# Designing a minibinder against a bacterial DUF1330 protein

The target was a bacterial DUF1330 domain-containing protein, or possibly one domain of it: MLFLYIENVNNLNMKKGYWNGQVFEIKNEEKWNNYLSKYTEIAKKHLENNTGNFVPIFAGQPMGKIQGANLMFAALVEFNSLQEALDCFKGEEYQSAFAELGENPEEAVIRNLSIFEGG

The starting design was a 90-residue minibinder: MDKEKELKKEAEKYRRKALRLIRILRENGEYFSERERRQIDETEKAVDSVPEKFSNPIMQIFMYVIIAAFLKLMLRKIERRKEREKEEKR

Co-folded model of the target and the binder:
Amino acid sequence: MLFLYIENVNNLNMKKGYWNGQVFEIKNEEKWNNYLSKYTEIAKKHLENNTGNFVPIFAGQPMGKIQGANLMFAALVEFNSLQEALDCFKGEEYQSAFAELGENPEEAVIRNLSIFEGG
Amino acid sequence: MDKEKELKKEAEKYRRKALRLIRILRENGEYFSERERRQIDETEKAVDSVPEKFSNPIMQIFMYVIIAAFLKLMLRKIERRKEREKEEKR
Repeated sequence: MLFLYIENVNNLNMKKGYWNGQVFEIKNEEKWNNYLSKYTEIAKKHLENNTGNFVPIFAGQPMGKIQGANLMFAALVEFNSLQEALDCFKGEEYQSAFAELGENPEEAVIRNLSIFEGG
Repeated sequence: MDKEKELKKEAEKYRRKALRLIRILRENGEYFSERERRQIDETEKAVDSVPEKFSNPIMQIFMYVIIAAFLKLMLRKIERRKEREKEEKR
């Protein structure tokens, strides 16, 4: 019962925000590289400014395929809140990076990008 | 300097940053659990594997920056634990 009491009294229920990205195929390397360069500049800014946002708590390649589509790379990026994750997505810097994928992003990369709130 | 050479130089910059952070974390290993110390070791293996797993220098820079950001999160954890230990000893 102590855990439940502490959770209700303090900010123990502050939930983080997350970007979950999964890359399956890069169809246009130039567009992907331009996107990734701008994406990485955002990550650098958060790293250098110690914001606590844009923190990759998982990133990597699968050891092998168990089932399903061939996954090239996946990442889970943590933000201080769902609102911070949404603000970053909607922000000018990320949208400038996203624009590098072109009017039809699926012609550049086959991927999932999803935003979650977690606990 | 051509674009590829500049990208490789930037990748090396962030590789060195990640390795420096790993060294700092190890110097403070007494403030980490055994699981966290294993995590530091696995992260160093990840740093060492970046050139082998990713031939694209833009992807290498991305991976090193991501790893450095993760390591800075761990560093903040250790600094908080050190401050709490000092307060408990007063």

The site comprised a target helix bearing Asn33, Leu36, Tyr39, Lys44 and Leu47, and neighbouring strands bearing Val55, Pro56 and Phe73. The binder's third helix lay across both, flanked by its first helix and by the loop holding binder residues 54 and 56.

All structures and binding effects described here were predicted by a model, not measured. Each variant was compared with its parent, the best design up to that point.

## The loop and the third helix

Predicted affinity for the Phe54Trp/Leu73Thr variant went up. In the binder's loop, Phe54 had rested against target Gln61 and Phe73, whereas tryptophan met only Gln61. On the third helix, threonine barely reached target Val55, which leucine had packed against. These thinner contacts did not explain the gain, but both replacements were carried into the new parent.

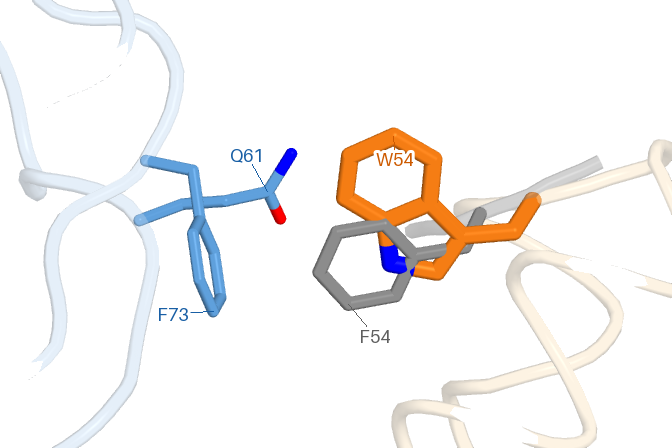
Phe54Trp beside target Gln61 and Phe73, with the old side chain gray, the new one orange and target residues blue. Here and below, any dashes link polar atoms that lie close in one sampled model; the discussion ignores those that don't recur across predictions.

Asn56Asp/Ile66Val was likely a setback. Aspartate preserved the hydrogen bond to target Asn33, though it added a charge. Valine, one carbon smaller than isoleucine, still met target Pro56 but no longer Ala59. Either the charge or the looser packing could have been responsible.

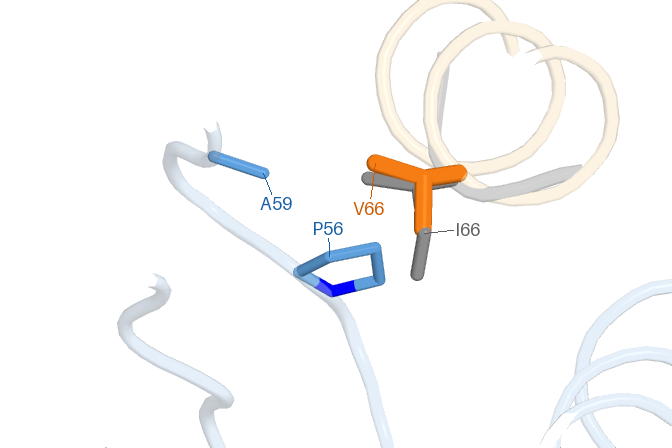
Ile66Val beside target Pro56 and Ala59.

According to the model, Trp54Asn/Ala68Phe likely diminished binding. Asn54 gave up the contact with target Gln61. Phe68 lay against target Leu47 as alanine had, but binder Tyr14 and Lys17 lost that leucine, and binder Val65 lost target Ala43. The bulky ring may have crowded out its neighbours.

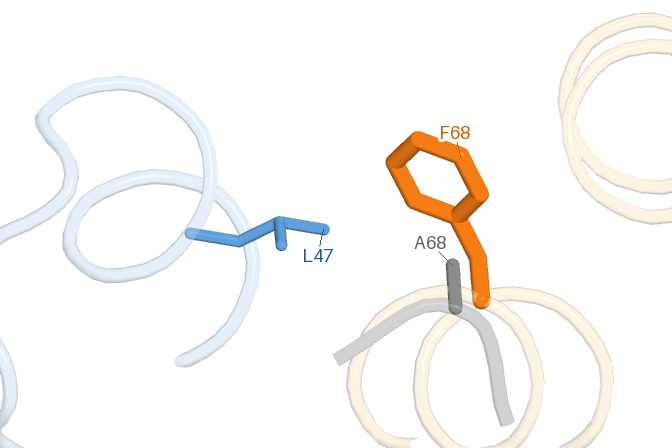
Ala68Phe beside target Leu47.

Predicted affinity fell for Trp54Phe/Ile58Arg. Restoring phenylalanine recovered the contact with target Phe73. Arg58 stayed against target Asn33 and hydrogen-bonded to Ser37, but abandoned Leu36. A polar bond may have been a poor exchange for that nonpolar packing, although the reversion at 54 could also have contributed.

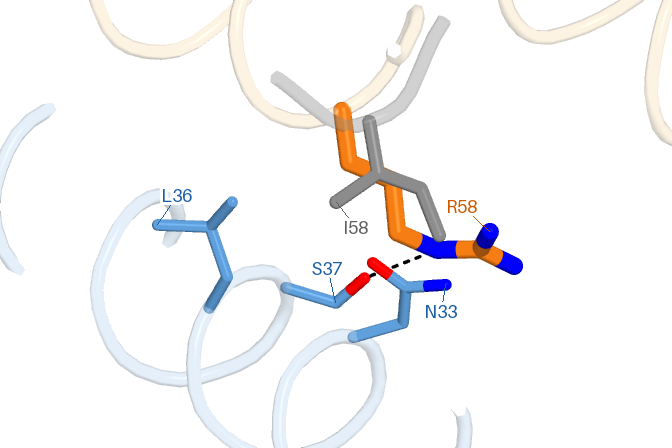
Ile58Arg beside target Asn33, Leu36 and Ser37.

Asn56Val/Met63Thr was likely a major setback. Valine could not form the side-chain hydrogen bond to target Asn33, and the short threonine lost methionine's packing on target Phe73. Binder Trp54 and Ile58 also came away from target Gln61 and Leu36, respectively, suggesting a disturbance across this end of the interface.

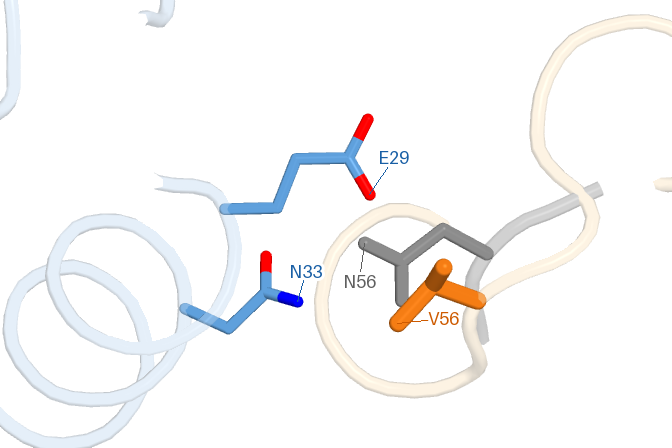
Asn56Val beside target Glu29 and Asn33.

## The target helix and the polar rim

In the model, Ala68Asp sharply diminished binding. Binder Ala68 had presented its methyl group to target Leu47, and with aspartate there, no reliable complex was predicted. A carboxylate pressed against leucine would shed water without gaining a partner, a plausible cost for this single replacement.

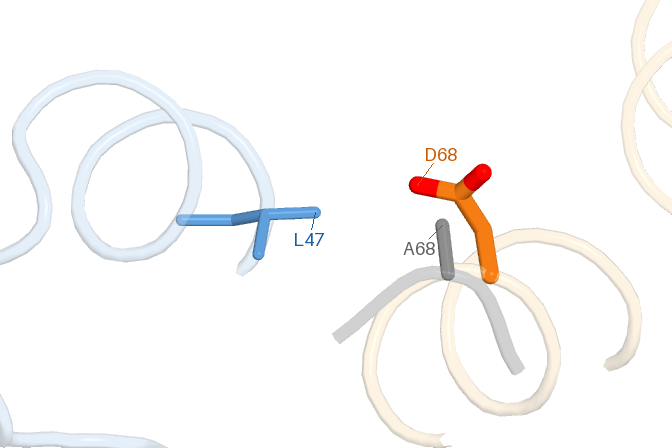
Ala68Asp beside target Leu47.

Predicted affinity for Lys17Arg stayed about the same, and the parent was retained. Arginine packed against target Leu47 as lysine had, but lacked its salt bridge to target Glu48. That ion pair therefore seemed to contribute little, as is common where water competes for the charges.

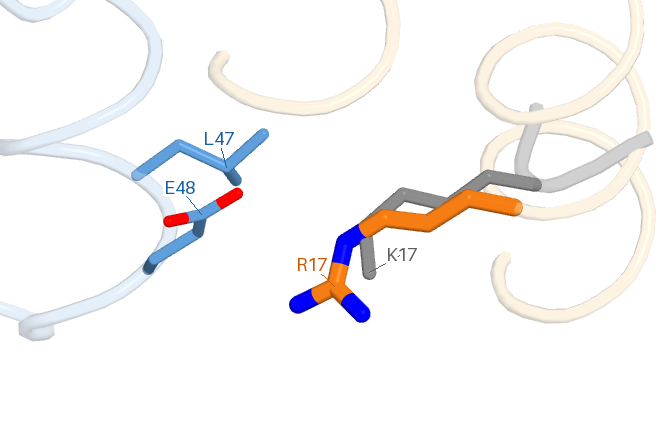
Lys17Arg beside target Leu47 and Glu48.

Glu10Leu/Thr73Lys was likely a large step backward. Binder Glu10 had formed a salt bridge with target Lys44, despite lying near the like-charged Glu41, whereas leucine only grazed Lys44. Lys73 packed on target Val55 and paired with Glu78. One salt bridge had thus been traded for another, and the original may have mattered more, though neither replacement was tested alone.

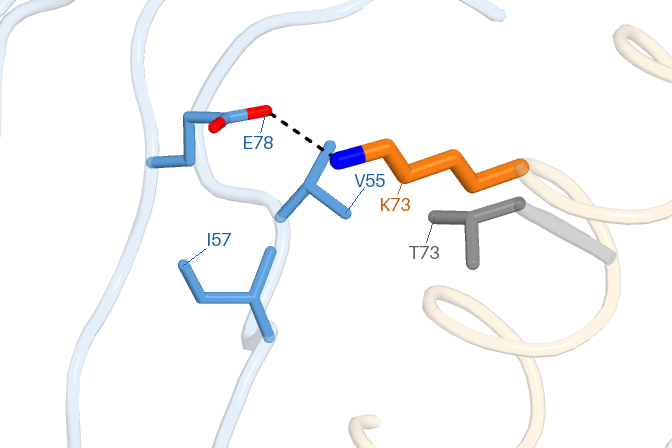
Thr73Lys beside target Val55, Ile57 and Glu78.

The model indicated that Asn56Leu/Met63Leu greatly weakened binding. The hydrogen bond to target Asn33 disappeared, as did the contact between binder position 63 and target Phe73, and binder Ile58 slid from target Leu36 toward Ser37. Leucine is as hydrophobic as methionine, so shape or reach probably governed the contact at 63. As in Asn56Val/Met63Thr, the two losses could not be weighed separately.

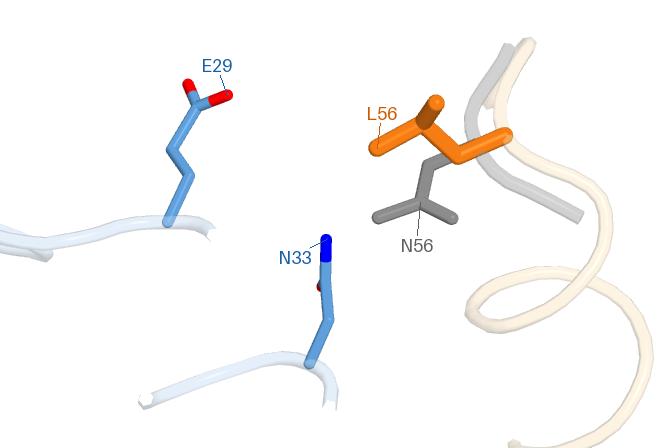
Asn56Leu beside target Glu29 and Asn33.

Predicted affinity for Ile58Ser/Lys72Asn went down. Serine remained against target Asn33 but, like arginine earlier, lost Leu36. Asn72 still packed on target Leu47, while hydrogen-bonding to Asn50 instead of the Leu47 backbone. Binder Tyr14 also lost Leu47. The repeated loss of Leu36 suggested that position 58 suited a nonpolar side chain.

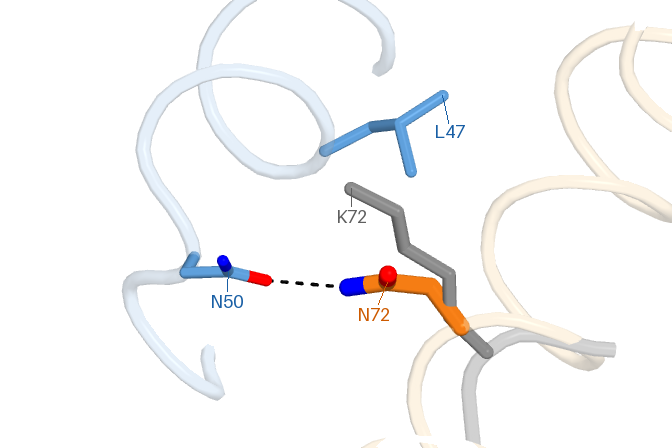
Lys72Asn beside target Leu47 and Asn50.

Val65Gln was likely a severe setback. Binder Val65 had nestled among target Thr40, Ala43 and Lys44, and the glutamine variant gave no dependable binding arrangement. A longer side chain with an amide needing hydrogen-bond partners probably fitted poorly into this close-packed spot.

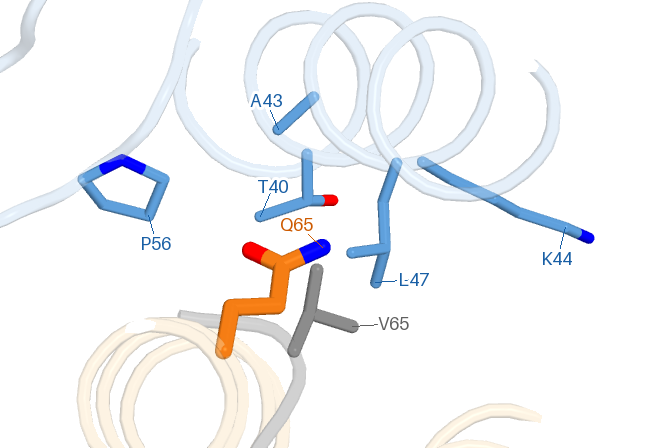
Val65Gln beside target Thr40, Ala43, Lys44, Leu47 and Pro56.

By the model's account, Glu10Lys/Lys72Arg strongly diminished binding. The complex could not be predicted with confidence, so the new contacts were unknown. Reversing the charge at binder position 10 would turn attraction to target Lys44 into repulsion, while the broader arginine might have upset the fit of Lys72 against target Leu47.

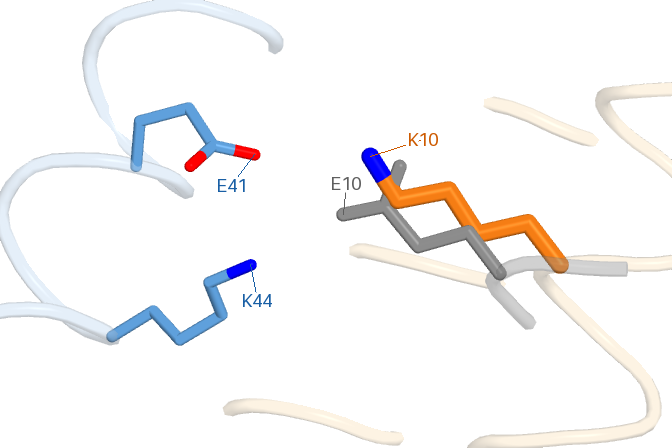
Glu10Lys beside target Glu41 and Lys44.

## The nonpolar patches

Predicted affinity for Met63Phe/Ala69Val went up. Phe63 maintained the contact with target Phe73, now between aromatic rings. Val69 kept alanine's contact with target Pro56 and also reached Leu47. Elsewhere, binder Trp54 gained target Met72, and binder Thr73 settled against target Val55. Fuller nonpolar packing was a reasonable explanation, and the two replacements entered the parent together.

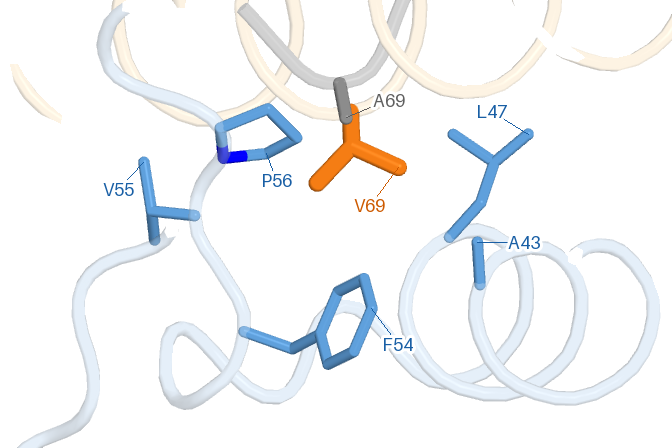
Ala69Val beside target Ala43, Leu47, Phe54, Val55 and Pro56.

Tyr14Ser/Phe63Ile was likely a major setback. The ring of binder Tyr14 had covered target Lys44 and Leu47, neither of which serine held. Isoleucine, like threonine and leucine before it, made no lasting contact from position 63. Binder Lys17 and Trp54 also lost target Leu47 and Met72, respectively, so packing thinned in two separate regions.

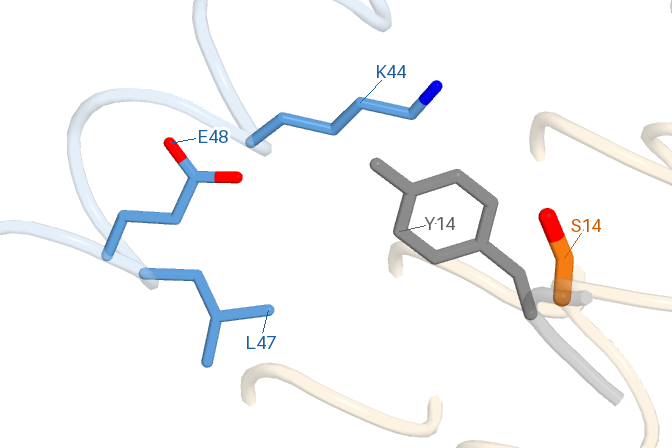
Tyr14Ser beside target Lys44, Leu47 and Glu48.

From what the model showed, Ile66Met likely enhanced binding. Isoleucine had touched target Pro56, and methionine retained it while extending to target Tyr39 and Phe54. Binder Phe63 also gained target Ala59. The longer, flexible side chain appeared to fill space that the branched one could not reach. This single replacement was carried forward.

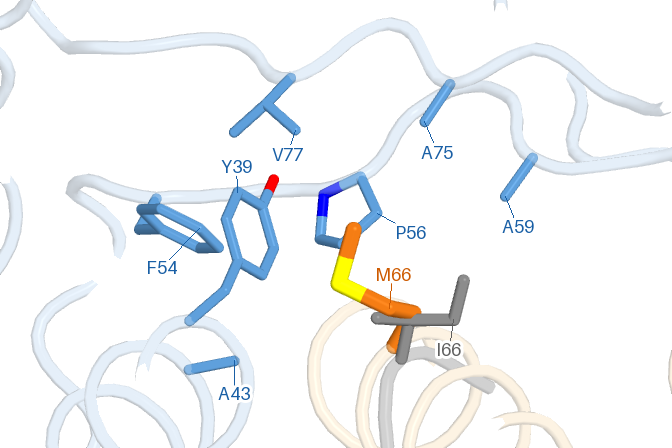
Ile66Met beside target Tyr39, Ala43, Phe54, Pro56, Ala59, Ala75 and Val77.

## The flanking helices and the central face

Predicted affinity dropped for Tyr14His/Gln39Glu. The smaller, more polar histidine kept target Lys44 but lost Leu47, as did binder Lys17. On the binder's second helix, Glu39 lost glutamine's contact with target Leu4. A hydrogen bond from binder Arg76 to the target Asn50 backbone also disappeared, leaving several possible causes.

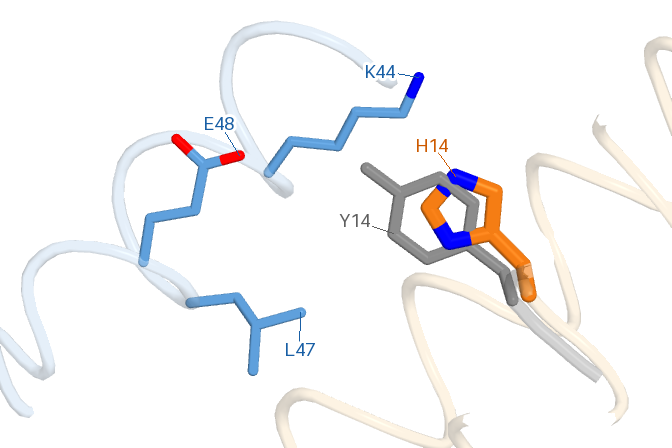
Tyr14His beside target Lys44, Leu47 and Glu48.

Ala46Arg/Thr73His was likely a wash and was not kept. Arg46 gave up alanine's contact with target Met1 and only brushed target Phe58. His73 packed on target Val55, as threonine had. Both positions seemed tolerant, unless their effects had cancelled.

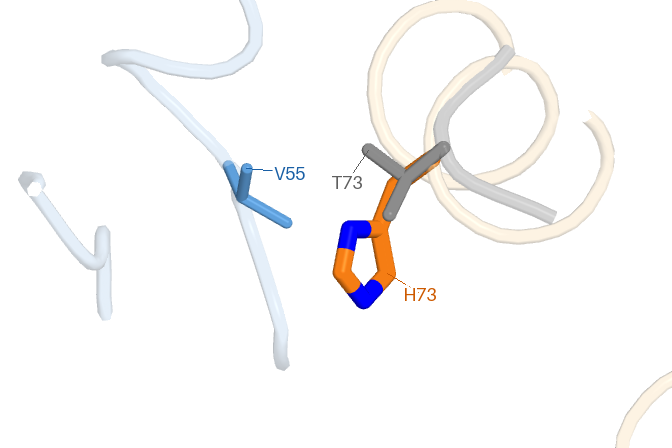
Thr73His beside target Val55.

The model suggested that Val65Phe/Lys72Ser greatly diminished binding. Phe65 kept target Ala43 and Lys44 but exchanged Thr40 for Leu47, while Ser72 lost lysine's contacts with target Leu47 and Asn50. The whole binder shifted, separating its Tyr14 and Lys17 from target Leu47 and its Met66 from target Tyr39. The ring was probably too large for the space valine had filled, although the shortening at 72 may have shared the cost.

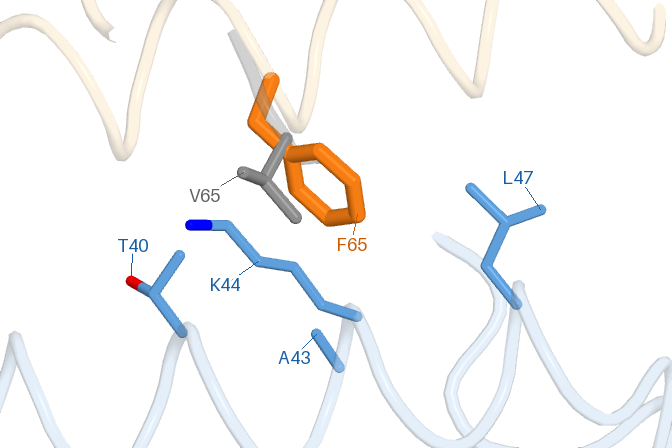
Val65Phe beside target Thr40, Ala43, Lys44 and Leu47.

Predicted affinity for Lys53Arg/Phe62Gln fell steeply. Arg53 preserved lysine's contact with target Gln61. Binder Phe62 had spanned target Leu36, Tyr39 and Phe73, but glutamine retained only Tyr39. Binder Trp54, Met59 and Phe63 also lost target Met72, Trp32 and Phe73, respectively. Removing the ring from this hydrophobic cluster was the more plausible cause.

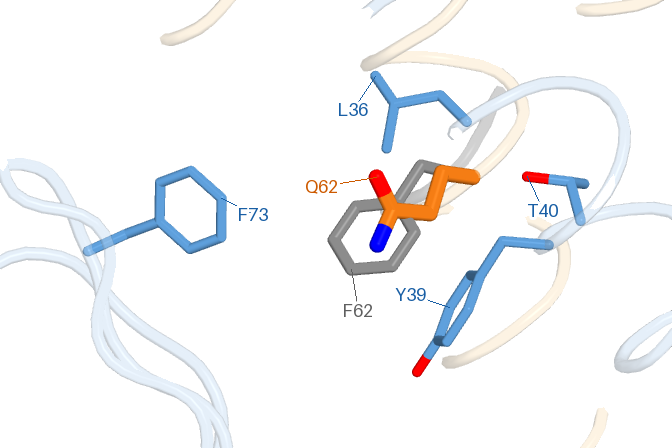
Phe62Gln beside target Leu36, Tyr39, Thr40 and Phe73.

## What the target favored

The best design combined Phe54Trp/Met63Phe/Ile66Met/Ala69Val/Leu73Thr and was predicted to bind far better than the starting design, with a confidently modelled interface.

Its sequence was: MDKEKELKKEAEKYRRKALRLIRILRENGEYFSERERRQIDETEKAVDSVPEKWSNPIMQIFFYVMIAVFLKTMLRKIERRKEREKEEKR

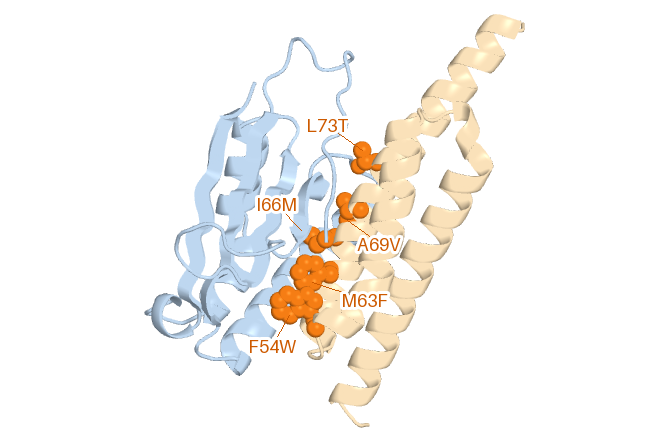
The final complex, with the target pale blue, the binder pale orange and side chains that differ from the start as orange spheres.

The predictions favored a nonpolar third helix with each side chain sized to its place. Binder Ile58, Met59, Phe62 and Phe63 covered the patch around target Leu36 and Phe73. At 63, phenylalanine and methionine reached Phe73, whereas threonine, leucine and isoleucine did not. Position 66 suited a long, flexible methionine reaching target Tyr39, Phe54 and Pro56, the only gain traced to one replacement. Along the target helix, compact residues were preferred: valine at 65, alanine at 68 and valine at 69.

Around this core, the predictions favored large aromatic rings at binder positions 14 and 54, a neutral hydrogen-bonding Asn56 facing target Asn33, an acidic Glu10 facing target Lys44, and a long Lys72 lying along target Leu47. These preferences were less certain because they came from paired replacements. Binder positions 17, 46 and 73 accepted some variation.

The clearest things to avoid were a polar amide at binder position 65 and a negative charge at 68, each of which alone sharply lowered predicted binding. Bulky rings at those positions, and polar side chains at 58 or 62, also accompanied predicted losses, even when new contacts formed.